Mutations in a minibinder against UPF0102 protein Ssed_4252

The target was the bacterial UPF0102 protein Ssed_4252.

Target sequence: MMDNNEPISAEHGQAGENLAMNYLLEQGLTFIERNVRFKFGEIDLVMKNGKEWIFVEVKYRSKSQYGGAINALSSGQIKRLRRAAEHYMQLNNIDAICRFDLIAVDAGQIQWLPNAF

Starting binder sequence: HNPGFRFEVREAERLSERRVRVAFYDHRAGQRMAAELPIDDPRGMAGIMRRAVPDVSDQDLRDLRRQARELLAQQ

A model of the two together, with the target as the first chain:
Amino acid sequence: MMDNNEPISAEHGQAGENLAMNYLLEQGLTFIERNVRFKFGEIDLVMKNGKEWIFVEVKYRSKSQYGGAINALSSGQIKRLRRAAEHYMQLNNIDAICRFDLIAVDAGQIQWLPNAF
Amino acid sequence: HNPGFRFEVREAERLSERRVRVAFYDHRAGQRMAAELPIDDPRGMAGIMRRAVPDVSDQDLRDLRRQARELLAQQ
């Protein structure tokens, strides 16, 4: 395995995801899974609050001219996340309420947007 | 008191045959954590824990699992 060929973007994205995960853990959420990947979409974090399933998108923003991370989500990204979450729930036989949260990581700061979409 | 182990399990709640909610303190990170873990499937548990706690050791996982099972047995 060639260490010098590991994607730098994956390490930066993982650092942002770690900050997001730790923040949500401090808020009392329960960790289920992370980096769930399907051919048609992916889920950055799967968390729960009580019985509610929370699918989290983590957005790492270093350049924004339009008011923050929520404006950085395209409709395509939202559709892919929703499709990934539906498939995840089918595979795991989840028949429960779910929601979609956004965590924005801007210069090391966390902004948590529950029910962002 | 020095427990000699990284994770101190505070709560364990069986949710199904495959999922136990475990609330614990990570003495190395100085942080509380809760996770749903398949404690009866050591490989599955290890996979989940490594994604949340990348520097976790096999001994840490055995200790976490043992403590969770002890708490469940008391209920």
């Amino acid at each position: 395995m060639m260490d010098n060929n590991e994607p730098i973007s994956a390490e930066h994205g993982q650092a942002g995801e770690n900050l997001a995960m730790n923040y949500l853990l401090e808020q009392g959420l329960t960790f289920i899974e992370r980096n769930v990947r399907f051919k048609f979409g992916e889920i950055d974090l799967v968390m729960k609050n009580g019985k509610e399933w929370i699918f989290v998108e983590v957005k790492y923003r270093s350049k924004s001219q339009y008011g923050g991370a929520i404006n950085a989500l395209s409709s395509g990204q939202i559709k892919r996340l929703r499709r990934a979450a539906e498939h995840y729930m089918q595979l795991n036989n989840i028949d429960a309420i779910c929601r979609f949260d956004l965590i924005a990581v801007d210069a090391g700061q966390i902004q948590w947007l529950p029910n962002a979409f | 008191h020095n427990p000699g182990f990284r994770f101190e399990v505070r709560e364990a709640e069986r949710l199904s045959e495959r999922r136990v909610r475990v609330a614990f303190y990570d003495h190395r990170a100085g942080q509380r954590m809760a996770a749903e873990l398949p404690i009866d499937d050591p490989r599955g548990m290890a996979g989940i824990m490594r994604r949340a706690v990348p520097d976790v050791s096999d001994q840490d996982l055995r200790d976490l699992r043992r403590q969770a099972r002890e708490l469940l047995a008391q209920q």

Every structure and every change in binding described here was predicted by computation, and none was measured.

Design 1. Relative to the starting binder, I48V was predicted to favor complex formation with the target. Binder position 48 lay in helix 1, where isoleucine rested against the ring of target F31. Valine, shorter by a methylene but still branched and hydrophobic, kept that contact. The smaller side chain may have fitted more comfortably beside the ring, although the contacts alone did not explain the gain. I48V was carried forward in the running best.

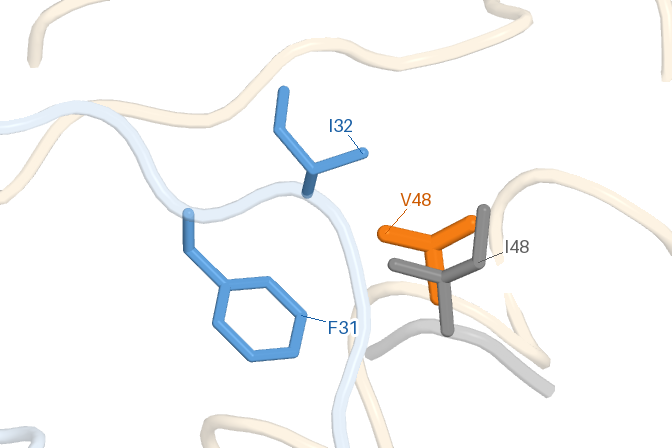
Binder mutation I48V beside target F31 and I32, with the old side chain in gray, the new one in orange and the target residues in blue. Throughout, dashed lines are the polar contacts of just the one model drawn; only those that persist from model to model count as bonds in the text.

Design 2. On this prediction, Q31E/A34V would make binding much weaker than in the running best. Both positions lay in binder strand 3. Q31 had hydrogen-bonded to the backbone of target N22 and leaned on target E26, while A34 had sat against target T30 and paired its backbone with that of target F31. The variant could not be placed reliably on the target. Glutamate may have been repelled by E26, or valine may have crowded T30, but the two effects could not be separated.

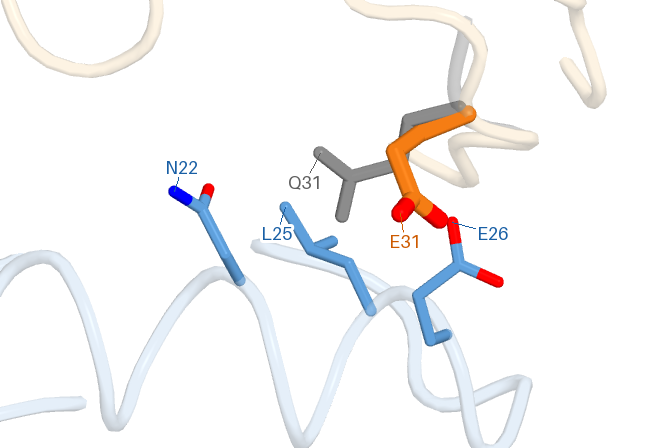
Q31E near target N22, L25 and E26, with the variant superimposed on the earlier pose.

Design 3. Next to the running best, the R32G/A34V variant was predicted to bind far worse. Binder R32, also in strand 3, had hydrogen-bonded through its main chain to target E26, and after the mutations no convincing complex emerged. Glycine could have loosened the strand, and valine again added bulk beside target T30. Its presence in both failures cast suspicion on A34V without isolating it.

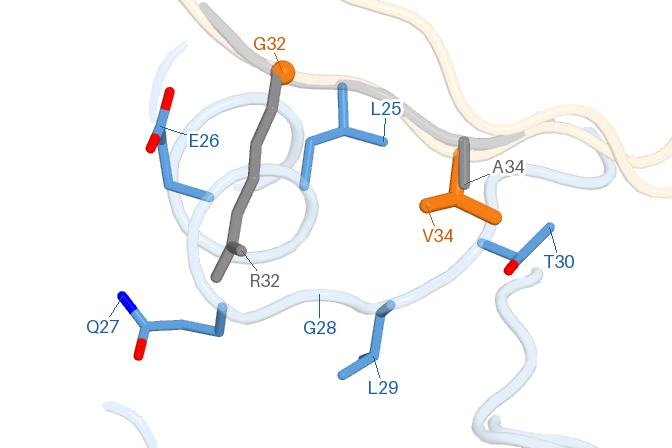
R32G and A34V overlaid on the earlier pose, alongside target residues L25 through T30.

Design 4. Q74R looked binding-neutral in the prediction. This position in binder helix 2 made no persistent contact with the target as either glutamine or arginine, so the added positive charge had no evident partner. The running best remained the I48V binder.

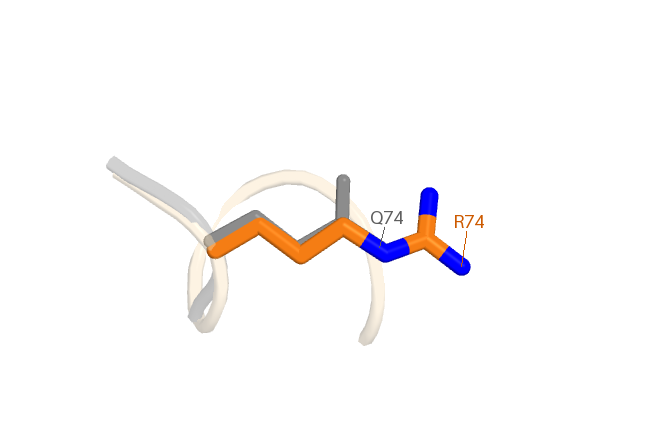
Q74R on the binder, with no target residue near enough to be drawn.

Design 5. Relative to the running best, E36Q/R51V was predicted to disfavor complex formation strongly. Binder E36, in strand 3, had paired its backbone with target F31, lain against target I32 and K48, and formed a salt bridge with that lysine. Binder R51, in helix 1, had formed a salt bridge with target E33 and met target R34 through packing and a backbone hydrogen bond. With both charges removed, the binder had no well-defined position on the target. Either mutation might have been enough.

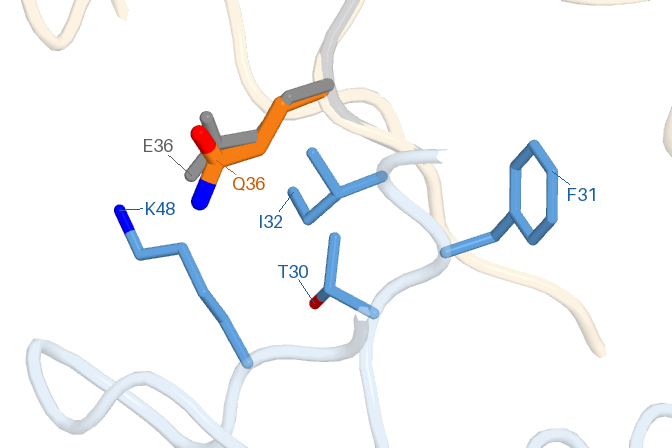
E36Q superimposed on the earlier pose, with target T30, F31, I32 and K48.

Design 6. R51V alone would, on this prediction, make binding much weaker. Even with binder E36 intact, no reliable complex was obtained, so this mutation was sufficient for a loss like the preceding one. Valine had neither the charge to pair with target E33 nor the length to lie along target R34. Its branched beta carbon is also a poor fit for a helix, which may have added to the cost.

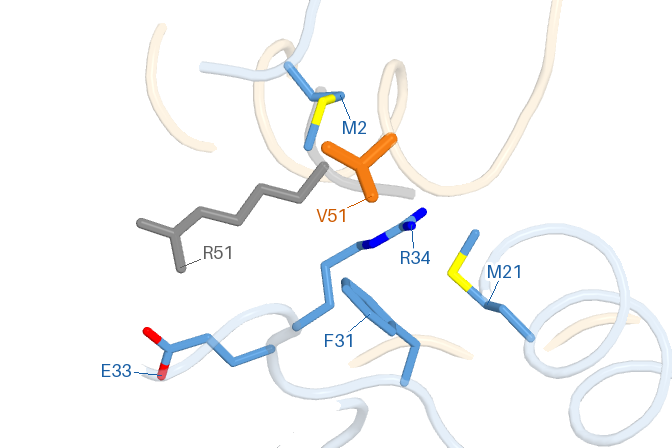
R51V with target M2, M21, F31, E33 and R34.

Design 7. Next to the running best, the A34V/A52S variant was expected to bind far worse. Binder A52, in helix 1, had placed its methyl group against target F31, just as binder A34 had rested on target T30. The variant's placement was too uncertain to show new contacts. Serine would have brought a hydroxyl to a hydrophobic surface, a plausible penalty, but the recurring A34V could equally have been responsible.

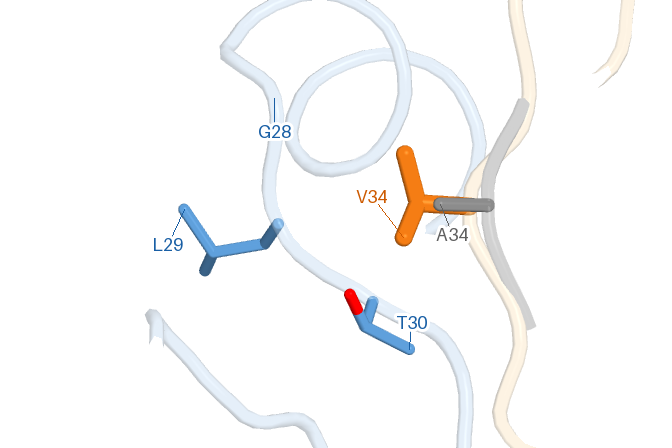
A34V overlaid on the earlier pose beside target G28, L29 and T30.

Design 8. Q31E/A52L appeared to make little difference to predicted binding. Where alanine had reached only target F31, binder L52 also reached target M21 and L25. Binder E31, however, lost the hydrogen bond to the target N22 backbone and put a negative charge near target E26. The hydrogen bond from binder R21 to target T30 also disappeared, as did the packing of binder M33 against target L25. Better hydrophobic burial may have been cancelled by these losses, and the pair was not kept.

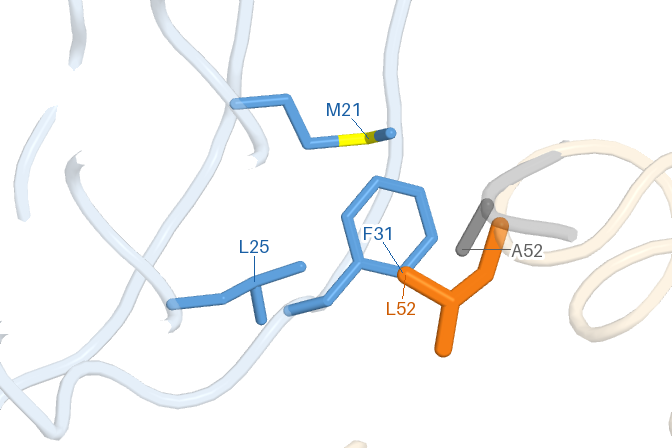
A52L beside target M21, L25 and F31.

Design 9. Relative to the running best, Q31L/E36L was computed to disfavor complex formation by a wide margin. Leucine side chains could reproduce neither the hydrogen bond from binder Q31 to target N22 nor the salt bridge from binder E36 to target K48, and no dependable binding mode was found. Both original residues had also packed against the target, but hydrophobic bulk apparently could not stand in for their combined polar interactions.

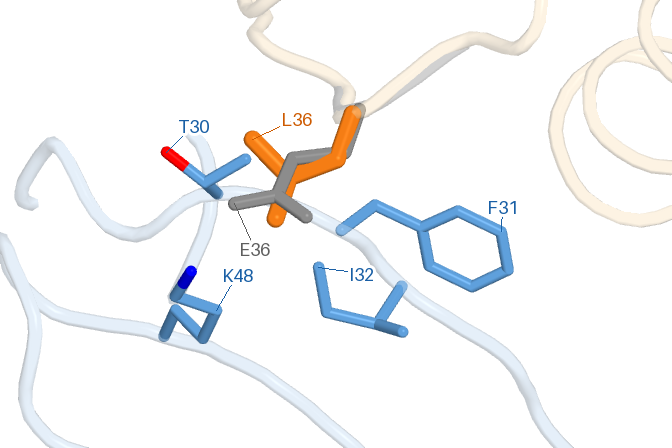
E36L laid onto the earlier pose among target T30, F31, I32 and K48.

Design 10. On this prediction, G30I would weaken binding greatly. Binder G30, in strand 3, had only grazed target E26, yet the isoleucine variant had no trustworthy placement. So slight a contact did not explain the loss. Glycine can adopt backbone angles that isoleucine cannot, so the mutation may have distorted the strand that met the target.

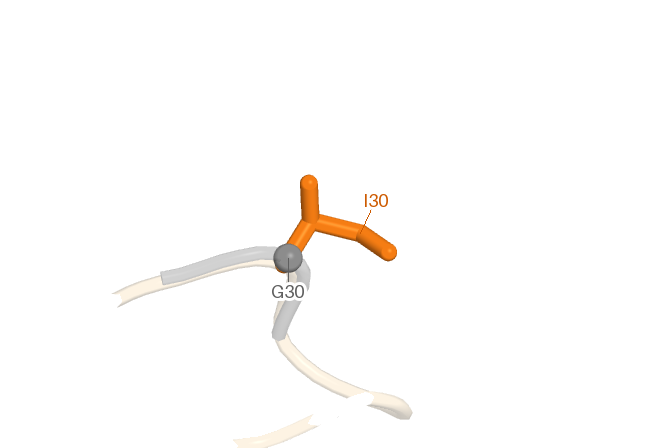
G30I superimposed on the earlier pose, with no target residue close enough to be drawn.

Design 11. Next to the running best, the E36W variant bound far worse in the prediction. This mutation isolated binder position 36, and the complex was no longer well defined. Tryptophan removed the charge that had paired with target K48 and introduced a large, rigid ring where glutamate had fitted beside target I32. Lost attraction, crowding or both could have been responsible.

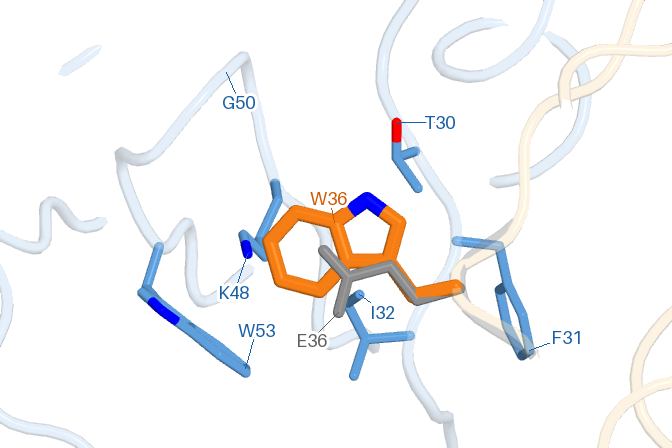
E36W overlaid on the earlier pose, with target T30, F31, I32, K48, G50 and W53.

Design 12. E36V seemed to hurt predicted binding severely. Valine is compact, favors strands and could in principle have preserved the backbone pairing with target F31, but it too gave no credible complex. Excess size was therefore unlikely to be the whole problem at binder position 36. The missing salt bridge to target K48 offered a common explanation.

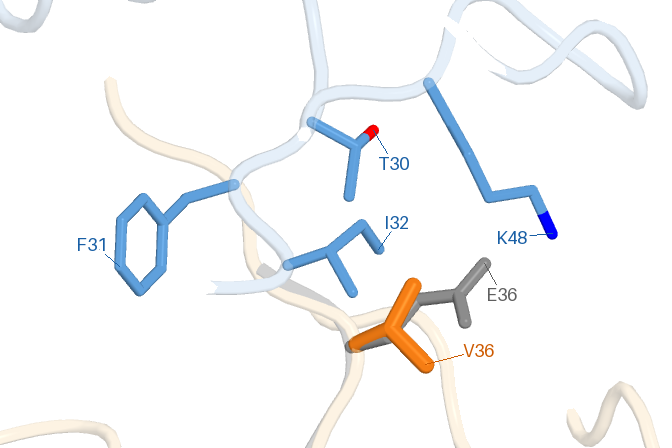
E36V in the frame of the earlier pose, near target T30, F31, I32 and K48.

Design 13. Relative to the running best, R32Y/A52K was predicted to make complex formation much less favorable. Binder R32 had hydrogen-bonded with target E26 and binder A52 had touched target F31, but neither replacement could be located with confidence. Lysine at position 52 would have pointed a charge toward the hydrophobic patch of target M21, L25 and F31. That seemed the likelier cause, although the tyrosine was not tested separately.

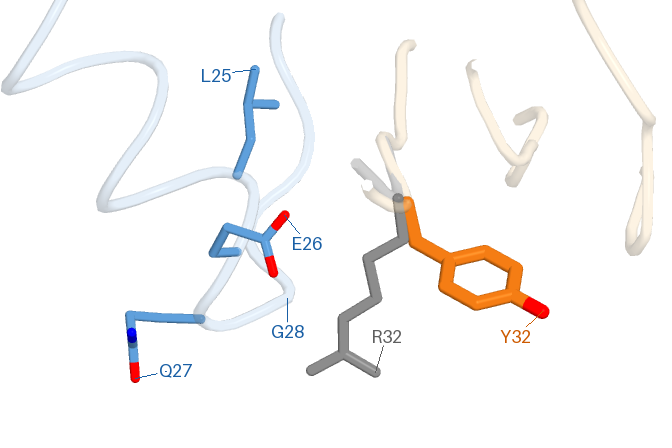
R32Y superimposed on the earlier pose beside target L25, E26, Q27 and G28.

Design 14. On this prediction, E36D would make binding much weaker. Aspartate kept the negative charge and shortened the side chain by only a methylene, yet the binder again lacked a reliable position. Charge alone was evidently insufficient. Glutamate's length was probably needed to lie against target I32 while bringing the carboxylate to target K48, a reading consistent with every replacement tried here.

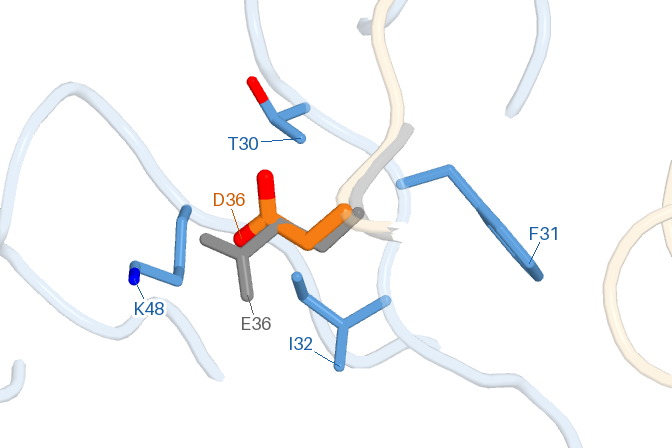
E36D overlaid on the earlier pose, with target T30, F31, I32 and K48.

Design 15. Next to the running best, the A34S/R51G variant was predicted to bind worse. Binder S34 kept the packing against target T30 and the backbone pairing with target F31, and added a hydrogen bond to T30, while binder R21 lost its own bond to that threonine. Binder G51 gave up the salt bridge to target E33 and only brushed target F31 and R34. Given the R51V result, losing arginine was the likelier cause, though here the complex remained defined. Neither mutation was kept.

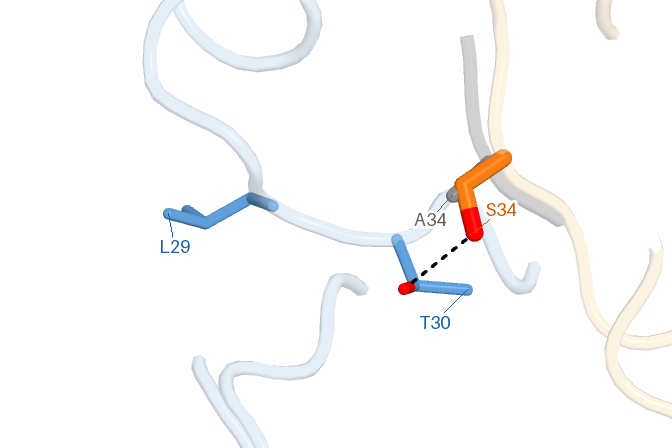
A34S beside target L29 and T30.

Design 16. R32H came out roughly neutral for predicted binding. Histidine lost the hydrogen bonding that binder R32 had made with target E26 and had only a glancing contact with target L25. Meanwhile, binder R51 gained a hydrogen bond to the backbone of target R34. Either these changes balanced or position 32 contributed little. The running best still carried only I48V.

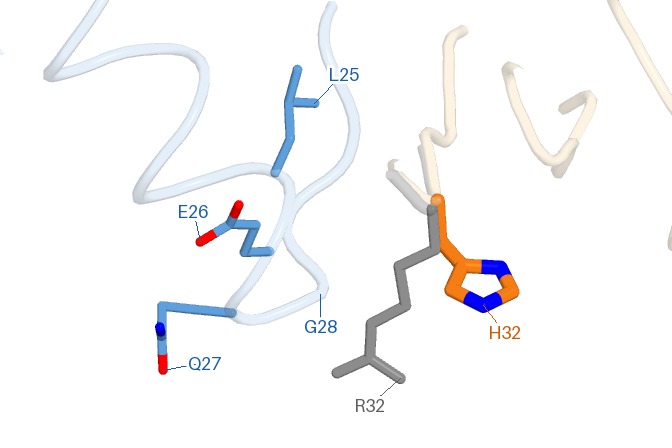
R32H with target L25, E26, Q27 and G28.

Design 17. Relative to the running best, A52L/Q74R was predicted to favor complex formation strongly. Binder L52 again extended from target F31 to cover target M21 and L25, and binder A35 now also settled against F31. Binder R74 still had no lasting contact with the target. Since Q74R alone had been neutral, the gain most likely came from leucine filling the hydrophobic patch, which in turn suggested that Q31E had masked the same benefit in design 8. Both mutations joined I48V in the running best.

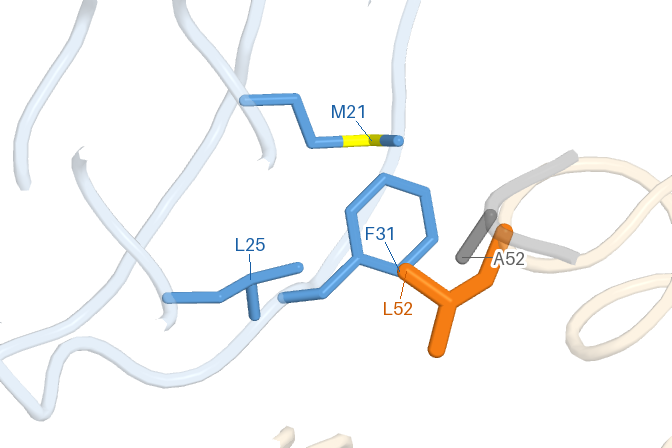
A52L with target M21, L25 and F31.

Design 18. On this prediction, M33R/A34L would make binding far weaker than in the new running best. Binder M33 had by then been only lightly in contact with target L25, while binder A34 still sat against target T30 and paired with the F31 backbone. The variant yielded no dependable complex. Arginine may have been unwelcome beside the hydrophobic patch, and leucine may have been too large for position 34, as suspected for valine.

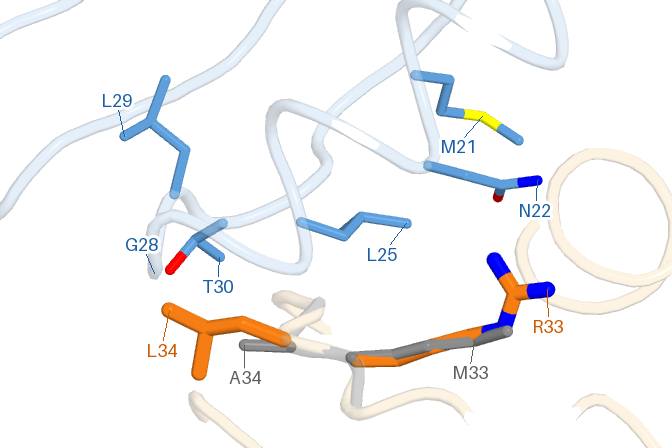
M33R and A34L laid onto the earlier pose, with target M21, N22, L25, G28, L29 and T30.

Design 19. Next to the running best, the Q31Y/R32I variant was predicted to bind about equally well. Binder Y31 gave up the hydrogen bond to target N22 and lay against target L25 and E26. Binder I32 lost the hydrogen bonding with E26 and only skimmed L25. Packing by the aromatic ring may have compensated for the lost polar contacts, but with no clear gain the pair was not kept.

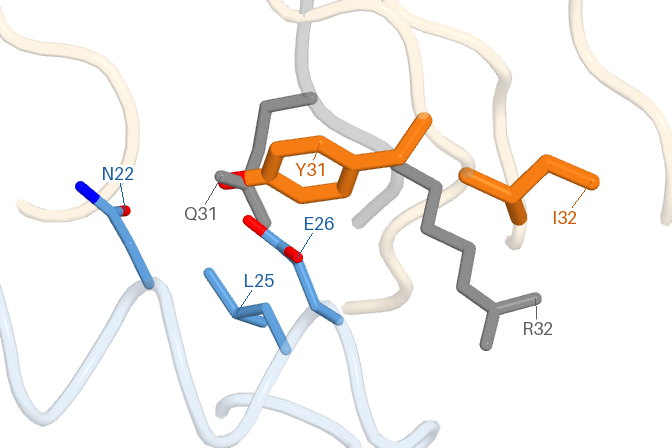
Q31Y and R32I beside target N22, L25 and E26.

The best binder overall was design 17, carrying I48V/A52L/Q74R. It was predicted to bind far better than the starting binder, and its interface was modelled with confidence.

Final binder sequence: HNPGFRFEVREAERLSERRVRVAFYDHRAGQRMAAELPIDDPRGMAGVMRRLVPDVSDQDLRDLRRQARELLARQ

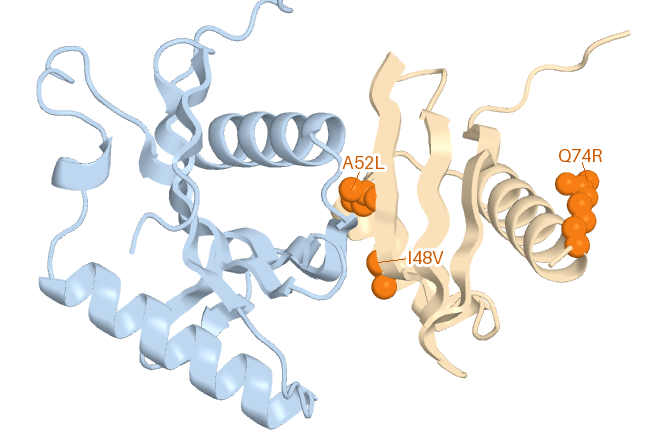
The whole final complex, with the target in pale blue, the binder in pale orange and the side chains of I48V, A52L and Q74R as orange spheres.

Taken together, the predictions favored a binder that paired strand 3 with the backbone of target F31 through positions 34 and 36, and covered the F31 ring with helix 1. In that helix they preferred valine to isoleucine at position 48, and leucine at position 52, where it could span target M21, L25 and F31. They also favored two long, charged binder residues. One was E36, paired with target K48, for which even aspartate was no substitute. The other was R51, which lay along target R34; its salt bridge to target E33 was not seen in the final complex, so its reach may have mattered as much as its charge.

The predictions argued for keeping glycine at binder position 30 and a small residue at 34, although larger residues at 34 were tried only alongside other mutations. With the same caveat, they argued against a negative charge at binder position 31, near target E26, and against serine or lysine at 52 or arginine at 33, near the hydrophobic patch. There was more latitude at binder position 32, which accepted histidine, or isoleucine together with tyrosine at 31, and at position 74, which lay outside the interface.